# Side-chain replacements in a minibinder against a DUF3467 protein

The target is a DUF3467 domain-containing protein from Myxococcota.

Target sequence: MDQQNPPNAPPADITIKAEDEVAKGRFSNLAQVGSSFDSFVLDFAFVQGRAGWLLSRILLSPAHAKRFHAALGETLARHEARFGPIEPPPTIQ

Starting minibinder sequence: GIRIKANDPELKAALEKAVEELLAEGKYTKKEVALNAIYDAAIELYEKSGKPLEMLVPASDDEGTFIAYMVIDGKPYAAEVVVEN

Structure prediction before any mutation:
Amino acid sequence: MDQQNPPNAPPADITIKAEDEVAKGRFSNLAQVGSSFDSFVLDFAFVQGRAGWLLSRILLSPAHAKRFHAALGETLARHEARFGPIEPPPTIQ
Amino acid sequence: GIRIKANDPELKAALEKAVEELLAEGKYTKKEVALNAIYDAAIELYEKSGKPLEMLVPASDDEGTFIAYMVIDGKPYAAEVVVEN
Repeated sequence: MDQQNPPNAPPADITIKAEDEVAKGRFSNLAQVGSSFDSFVLDFAFVQGRAGWLLSRILLSPAHAKRFHAALGETLARHEARFGPIEPPPTIQ
Repeated sequence: GIRIKANDPELKAALEKAVEELLAEGKYTKKEVALNAIYDAAIELYEKSGKPLEMLVPASDDEGTFIAYMVIDGKPYAAEVVVEN
């Protein structure tokens, strides 16, 4: 059976393992970003009605957060080049 | 105090209501009030649509600025809630 390679696969000499529930992925409709002295916190949750479930909390160094932001931006730019622009956030008055 | 800006008057009113109610409870820091008000206001607008929450992205810094972007019933919203000393 063929396995799909993830985008931007790691170098050949690194093995990444994942538990099945992590590998399946979870849909998130809420992403909260916060910062403190030496870390950024990325919380991904799913909210339905008045209930919410925290799916993942990831802490990144500020340097890692900056590089993640750049990589996400590059990926979004490629997406928009292929499928058209994504609506930008509205201006706050 | 707590200052509120929003791109939509219904969102601004929901935030003002949520801040007032949370302050009256007297058990939250001002930063907790700001973040909880964003969630309370989003839920109020979201439940009116009858549709699933499409997106909510709150962001904050250590100095008491909270920014939230959300999409509810296909309509994009943005707000800024600032905690002042």

Every structure and binding outcome described here is computed rather than measured.

## Step 1: p.Glu80Gly

The replacement p.Glu80Gly, in binder strand 4, is predicted to diminish binding. Neither version docks reliably, so contacts cannot explain the result, although glycine generally suits strands poorly. The starting design remains the parent sequence, the best so far and the basis for the next step.

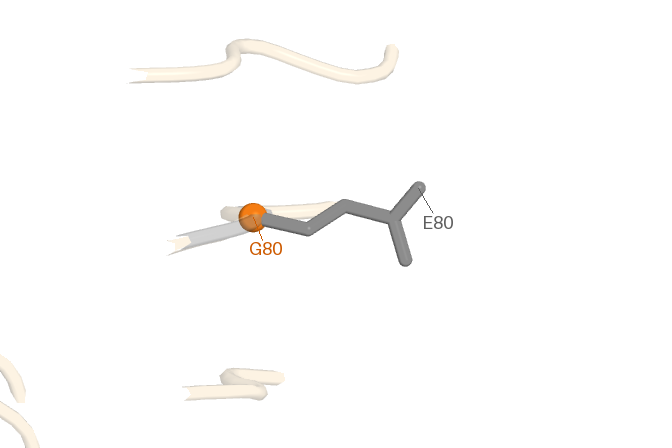
Close-up of p.Glu80Gly, with the old side chain gray and the new orange; target residues, blue when drawn, are too distant to appear. Each close-up shows one of several predicted models, with close polar atoms joined by dashes; only those that persist from model to model count as bonds in the text.

## Step 2: p.Leu53Val/p.Asp61Glu/p.Asp62Glu/p.Ile67Met

With p.Leu53Val/p.Asp61Glu/p.Asp62Glu/p.Ile67Met, predicted affinity decreases. These conservative changes in the binder's loops and strands 2 and 3 leave its placement uncertain, and they are dropped.

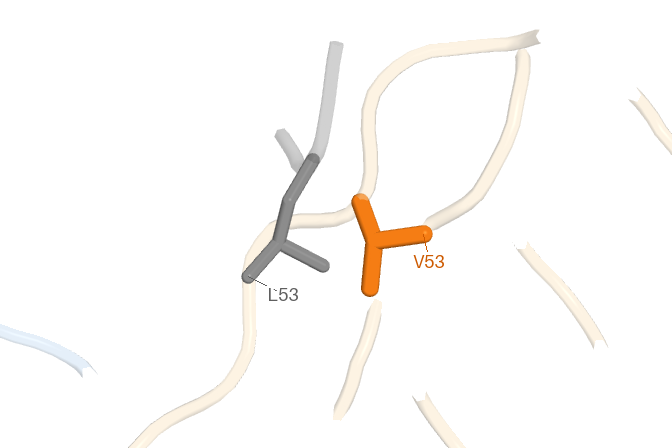
The site of p.Leu53Val, with no target residue near enough to draw.

## Step 3: p.Ala6Lys/p.Leu56Pro/p.Tyr69Pro/p.Ala79Val

The variant p.Ala6Lys/p.Leu56Pro/p.Tyr69Pro/p.Ala79Val is expected to be a weaker binder and is discarded. Each binder strand receives one change, and no dependable interface emerges. Proline lacks the backbone NH used in strand pairing, so two new ones may strain the sheet.

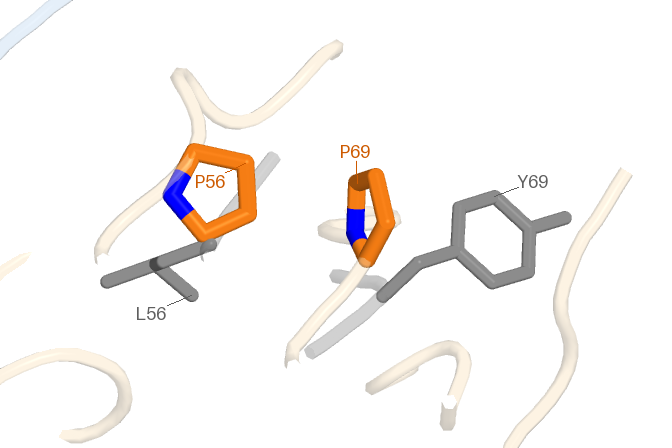
The sites of p.Leu56Pro/p.Tyr69Pro, with no target residue in range.

## Step 4: p.Lys5Gln/p.Ser60Tyr/p.Asp61Gln/p.Glu80Ile

By the score, p.Lys5Gln/p.Ser60Tyr/p.Asp61Gln/p.Glu80Ile is inferior to the parent sequence, which stays. The changes lie in binder strands 1, 2 and 4, and the docking is too uncertain to suggest a cause.

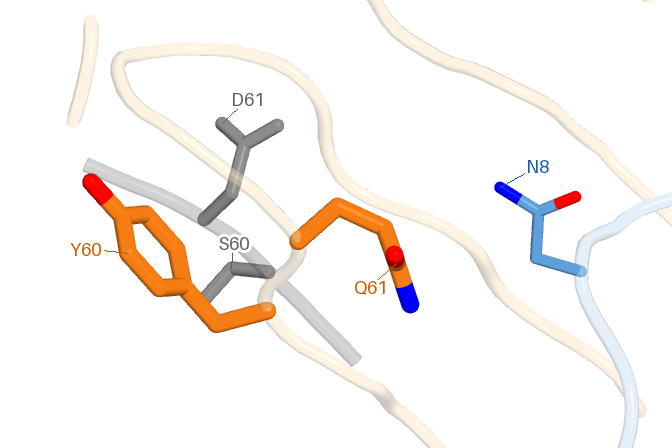
The sites of p.Ser60Tyr/p.Asp61Gln, with target Asn8.

## Step 5: p.Leu56Gln

Predicted affinity decreases with p.Leu56Gln, so leucine stays. The replacement puts a polar amide on binder strand 2, but there are no trustworthy contacts to compare.

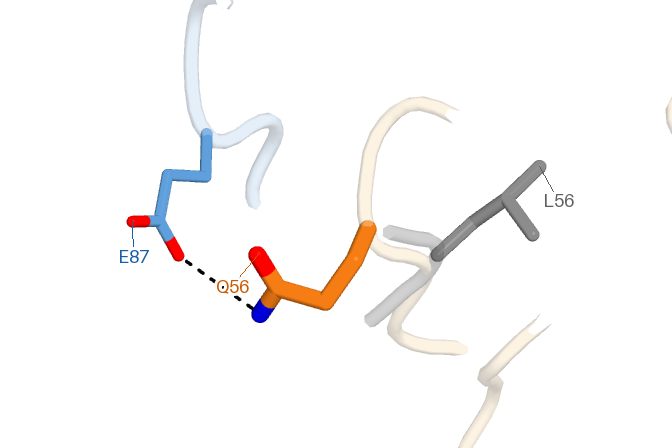
The site of p.Leu56Gln, with target Glu87.

## Step 6: p.Tyr46His

In binder helix 2, p.Tyr46His is predicted to diminish binding and is not kept. The complex is poorly defined with either ring, leaving the loss unexplained.

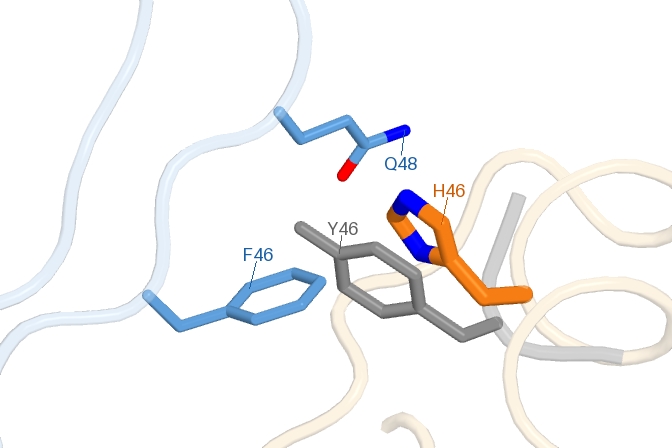
The site of p.Tyr46His, with target Phe46 and Gln48.

## Step 7: p.Lys12Leu

The replacement p.Lys12Leu is predicted to boost binding greatly, and it enters the parent sequence. The binder now docks in a defined way: its strand 2 pairs with the target strand beginning at Asn29, and its helix 2 meets the target loop at Gly49 and Arg50.

Yet Leu12, in binder helix 1, makes no consistent contact with the target. The benefit is presumably indirect, perhaps because a hydrophobic, helix-favoring side chain steadies the binder's fold.

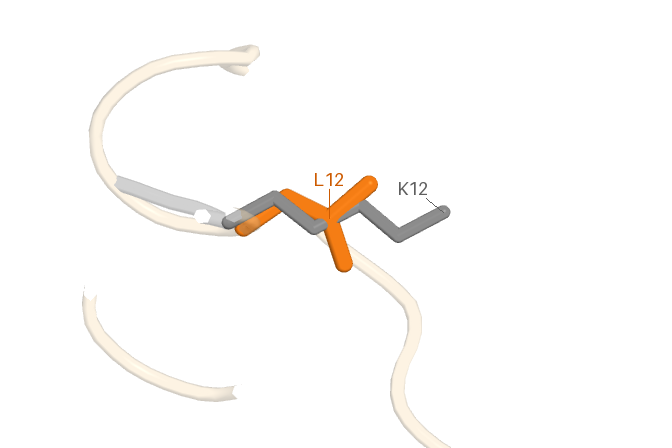
The site of p.Lys12Leu, with no target residue close enough to show.

## Step 8: p.Asn7Ser/p.Glu47Gly/p.Asp61Asn/p.Asp62Glu

The combination p.Asn7Ser/p.Glu47Gly/p.Asp61Asn/p.Asp62Glu is far inferior by the score and is dropped. In the parent sequence, Asn7 rests on target Pro90, Asp61 grazes target Ser35, and Asp62 lies against target Ser36. Binder Glu47 meets target Gly49 and forms a salt bridge with Arg50. The variant has no settled placement. Losing that charge pair is a plausible cause, but this step cannot separate the four changes.

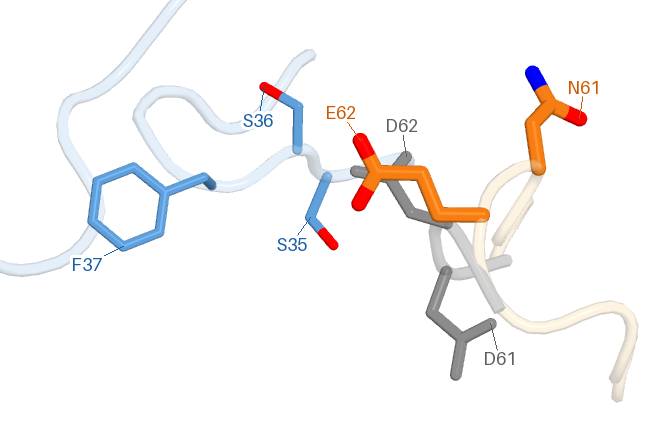
The sites of p.Asp61Asn/p.Asp62Glu, with target Ser35, Ser36 and Phe37.

## Step 9: p.Leu53Gly/p.Leu56Glu/p.Val57Ala/p.Glu80Leu

Predicted affinity decreases sharply with p.Leu53Gly/p.Leu56Glu/p.Val57Ala/p.Glu80Leu, and the parent sequence stands. Beforehand, binder Leu56 sits against target Leu30 and shares backbone hydrogen bonds with Asn29 and Ala31, while the other three residues only brush the target. Afterward, reliable docking is lost. Stripping three hydrophobic side chains from strand 2 and the nearby loop may undermine the pairing, though no single replacement can be blamed.

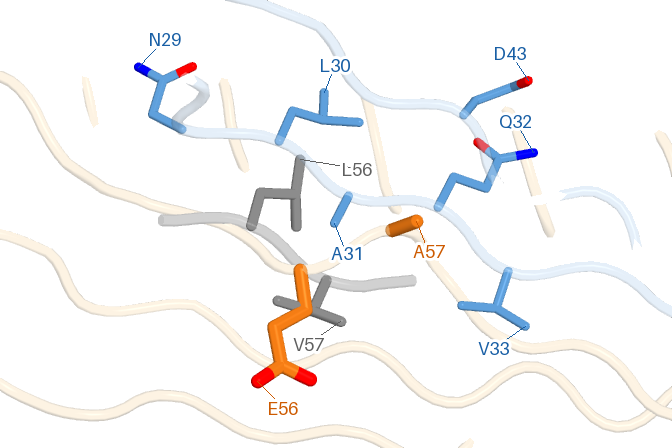
The sites of p.Leu56Glu/p.Val57Ala, with target Asn29 through Val33 and Asp43.

## Step 10: p.Pro58Arg

The p.Pro58Arg variant is expected to be a much weaker binder and is set aside. Pro58, in binder strand 2, leans on target Gln32 and makes a backbone hydrogen bond with Val33. With arginine, no clear binding arrangement remains, suggesting that a long, charged side chain fits poorly here.

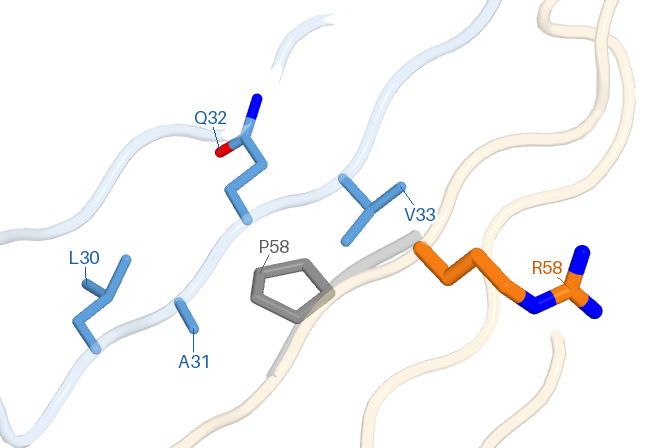
The site of p.Pro58Arg, with target Leu30 through Val33.

## Step 11: p.Glu47His

On its own, p.Glu47His is predicted to diminish binding severely, so glutamate is retained. Binder Glu47 lies against target Gly49 and Arg50 and pairs with the arginine's charge. Mostly neutral histidine cannot supply that salt bridge, and the docking becomes uncertain. Together with step 8, this suggests that the negative charge matters.

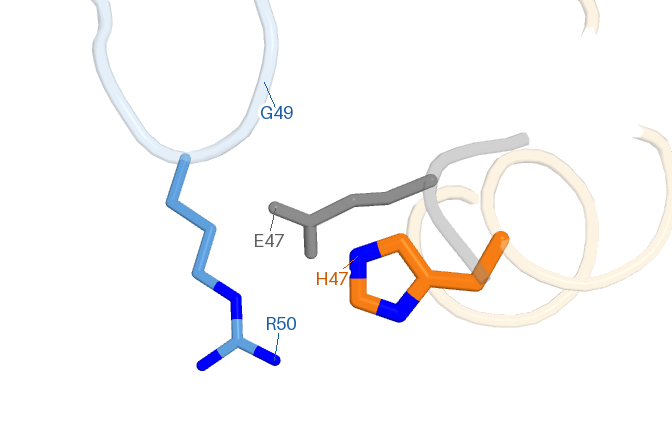
The site of p.Glu47His, with target Gly49 and Arg50.

## Step 12: p.Pro58Ile

With p.Pro58Ile, predicted affinity increases greatly, and this becomes the parent sequence. Binder Ile58 keeps the contact with target Gln32 and the backbone bond to Val33, and adds a backbone bond to Ala31.

Unlike proline, isoleucine has an NH to donate to the neighboring strand. However, arginine has one too and fares badly, so the side chain probably also counts: isoleucine is hydrophobic and β-branched, a shape that favors strands.

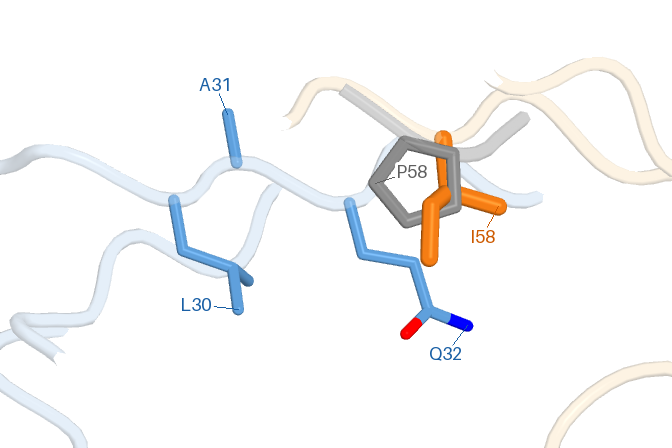
The site of p.Pro58Ile, with target Leu30, Ala31 and Gln32.

## Step 13: p.Lys5Arg

The replacement p.Lys5Arg leaves predicted affinity about the same and is not adopted. From binder strand 1, either side chain reaches target Ile92. Arginine adds a hydrogen bond to that residue's backbone, which brings no evident advantage.

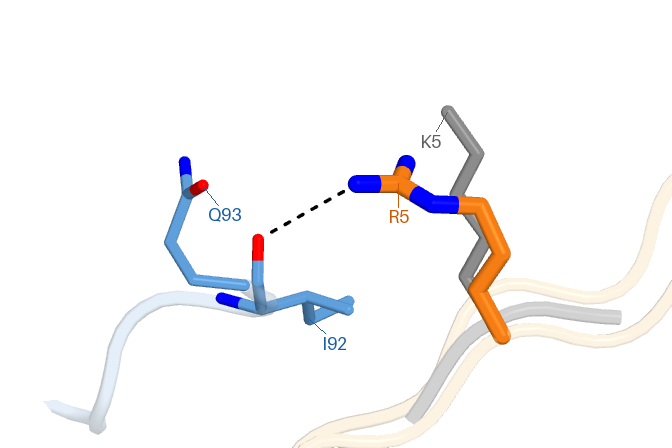
The site of p.Lys5Arg, with target Ile92 and Gln93.

## Step 14: p.Ala59Pro

The p.Ala59Pro variant is inferior by the score, and alanine stays. Binder Ala59 lightly touches target Val33, whereas proline presses against Gln32. Its constrained backbone may distort strand 2 enough to outweigh that contact.

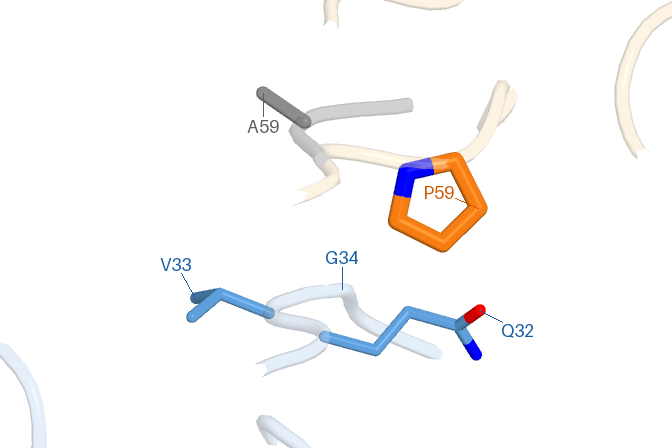
The site of p.Ala59Pro, with target Gln32, Val33 and Gly34.

## Step 15: p.Leu56Ile

Predicted binding is essentially unchanged by p.Leu56Ile, and the parent sequence keeps leucine. Both isomers sit against target Leu30 and make backbone bonds to Asn29 and Ala31, so either aliphatic shape seems adequate.

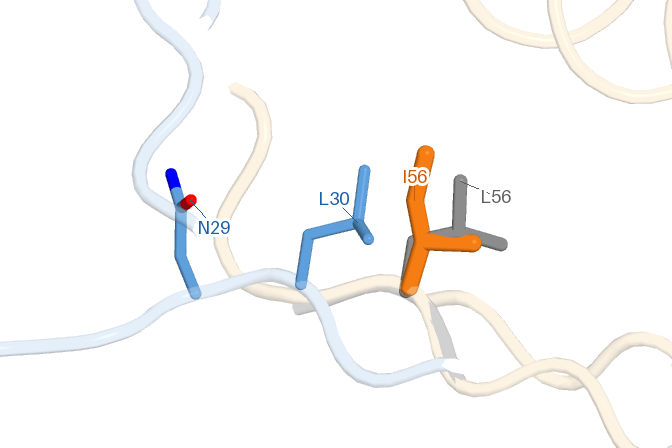
The site of p.Leu56Ile, with target Asn29 and Leu30.

## Step 16: p.Lys5Gln/p.Leu56Phe/p.Asp62Leu/p.Pro76Tyr

The variant p.Lys5Gln/p.Leu56Phe/p.Asp62Leu/p.Pro76Tyr is expected to be a far weaker binder and is discarded. Binder Gln5 has less contact with target Ile92 than lysine does, while Phe56 preserves leucine's interactions. In the binder loop, Leu62 settles on target Ser35, replacing faint contacts with Ser35 through Phe37. On binder strand 4, Tyr76 keeps target Pro90 and also reaches Glu87. These modest shifts do not explain so large a loss.

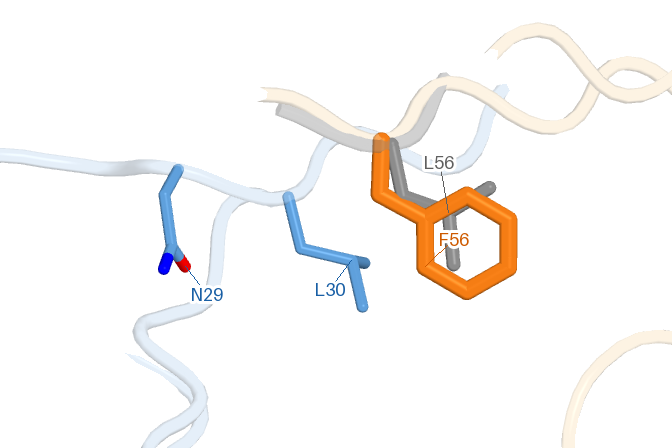
The site of p.Leu56Phe, with target Asn29 and Leu30.

## Step 17: p.Gly1Met/p.Leu35Asn/p.Met55Thr/p.Glu80Lys

The variant p.Gly1Met/p.Leu35Asn/p.Met55Thr/p.Glu80Lys is expected to be a stronger binder and becomes the parent sequence. In binder helix 2, Leu35 simply lies against target Gln32, whereas Asn35 hydrogen-bonds to it. Binder position 1 still has no lasting target contact, and positions 55 and 80 still only skim target Asn29 and Ile92, respectively. Matching amide with amide is an attractive explanation, but the gain belongs to the four replacements together.

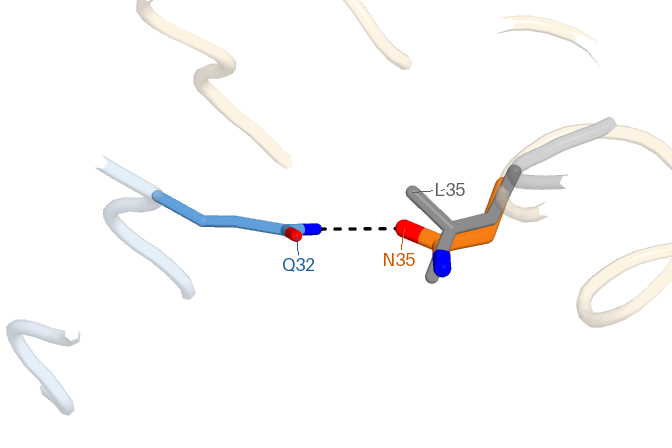
The site of p.Leu35Asn, with target Gln32.

## Step 18: p.Ile43Asp

By the score, p.Ile43Asp is about level with the parent sequence and is not carried forward. Ile43, in binder helix 2, rests against target Arg50. Aspartate forms a salt bridge there instead, but binder Glu47 loses its packing against the same arginine, so gains and losses may cancel.

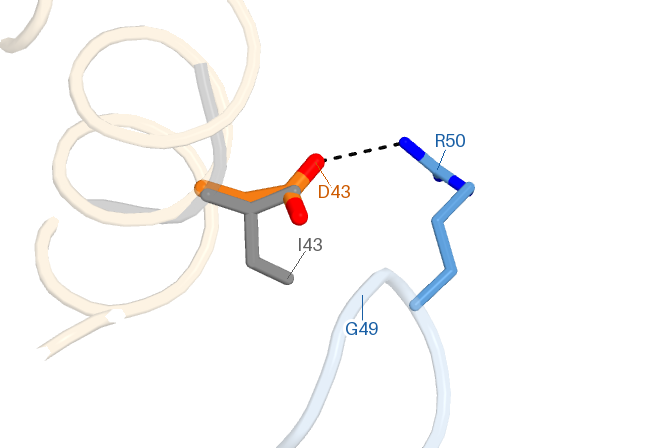
The site of p.Ile43Asp, with target Gly49 and Arg50.

## The resulting design

The best design comes from step 17 and is far superior to the start by the score, with a confidently predicted interface. It carries p.Gly1Met/p.Lys12Leu/p.Leu35Asn/p.Met55Thr/p.Pro58Ile/p.Glu80Lys.

Final sequence: MIRIKANDPELLAALEKAVEELLAEGKYTKKEVANNAIYDAAIELYEKSGKPLETLVIASDDEGTFIAYMVIDGKPYAAKVVVEN

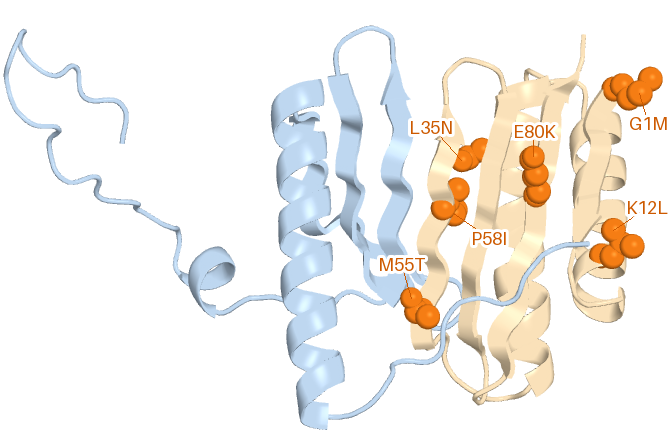
The final complex, with the target pale blue, the binder pale orange and side chains that differ from the start as orange spheres.

## What this target wants from a binder

The predictions favor a binder strand that pairs with target Asn29 through Ser35, using the backbones of binder Leu56, Ile58 and Ser60. Aliphatic side chains suit its first two sites: leucine or isoleucine at 56, and isoleucine at 58.

On binder helix 2, they favor an acidic residue at 47 facing target Arg50, while a second acid at 43 adds nothing clear. Binder Tyr46 hydrogen-bonds to the backbone of target Gly49, and binder Asn35 and Tyr39 offer polar partners to target Gln32. Binder Asn7, Tyr69, Pro76 and Ala78 provide a surface for target Pro89, Pro90 and Ile92, though their individual needs remain untested. Away from the interface, leucine is strongly preferred to lysine at binder position 12.

The predictions argue against removing the binder's charge at 47, placing arginine at 58, having proline at 58 or 59, or stripping hydrophobic side chains from the pairing strand.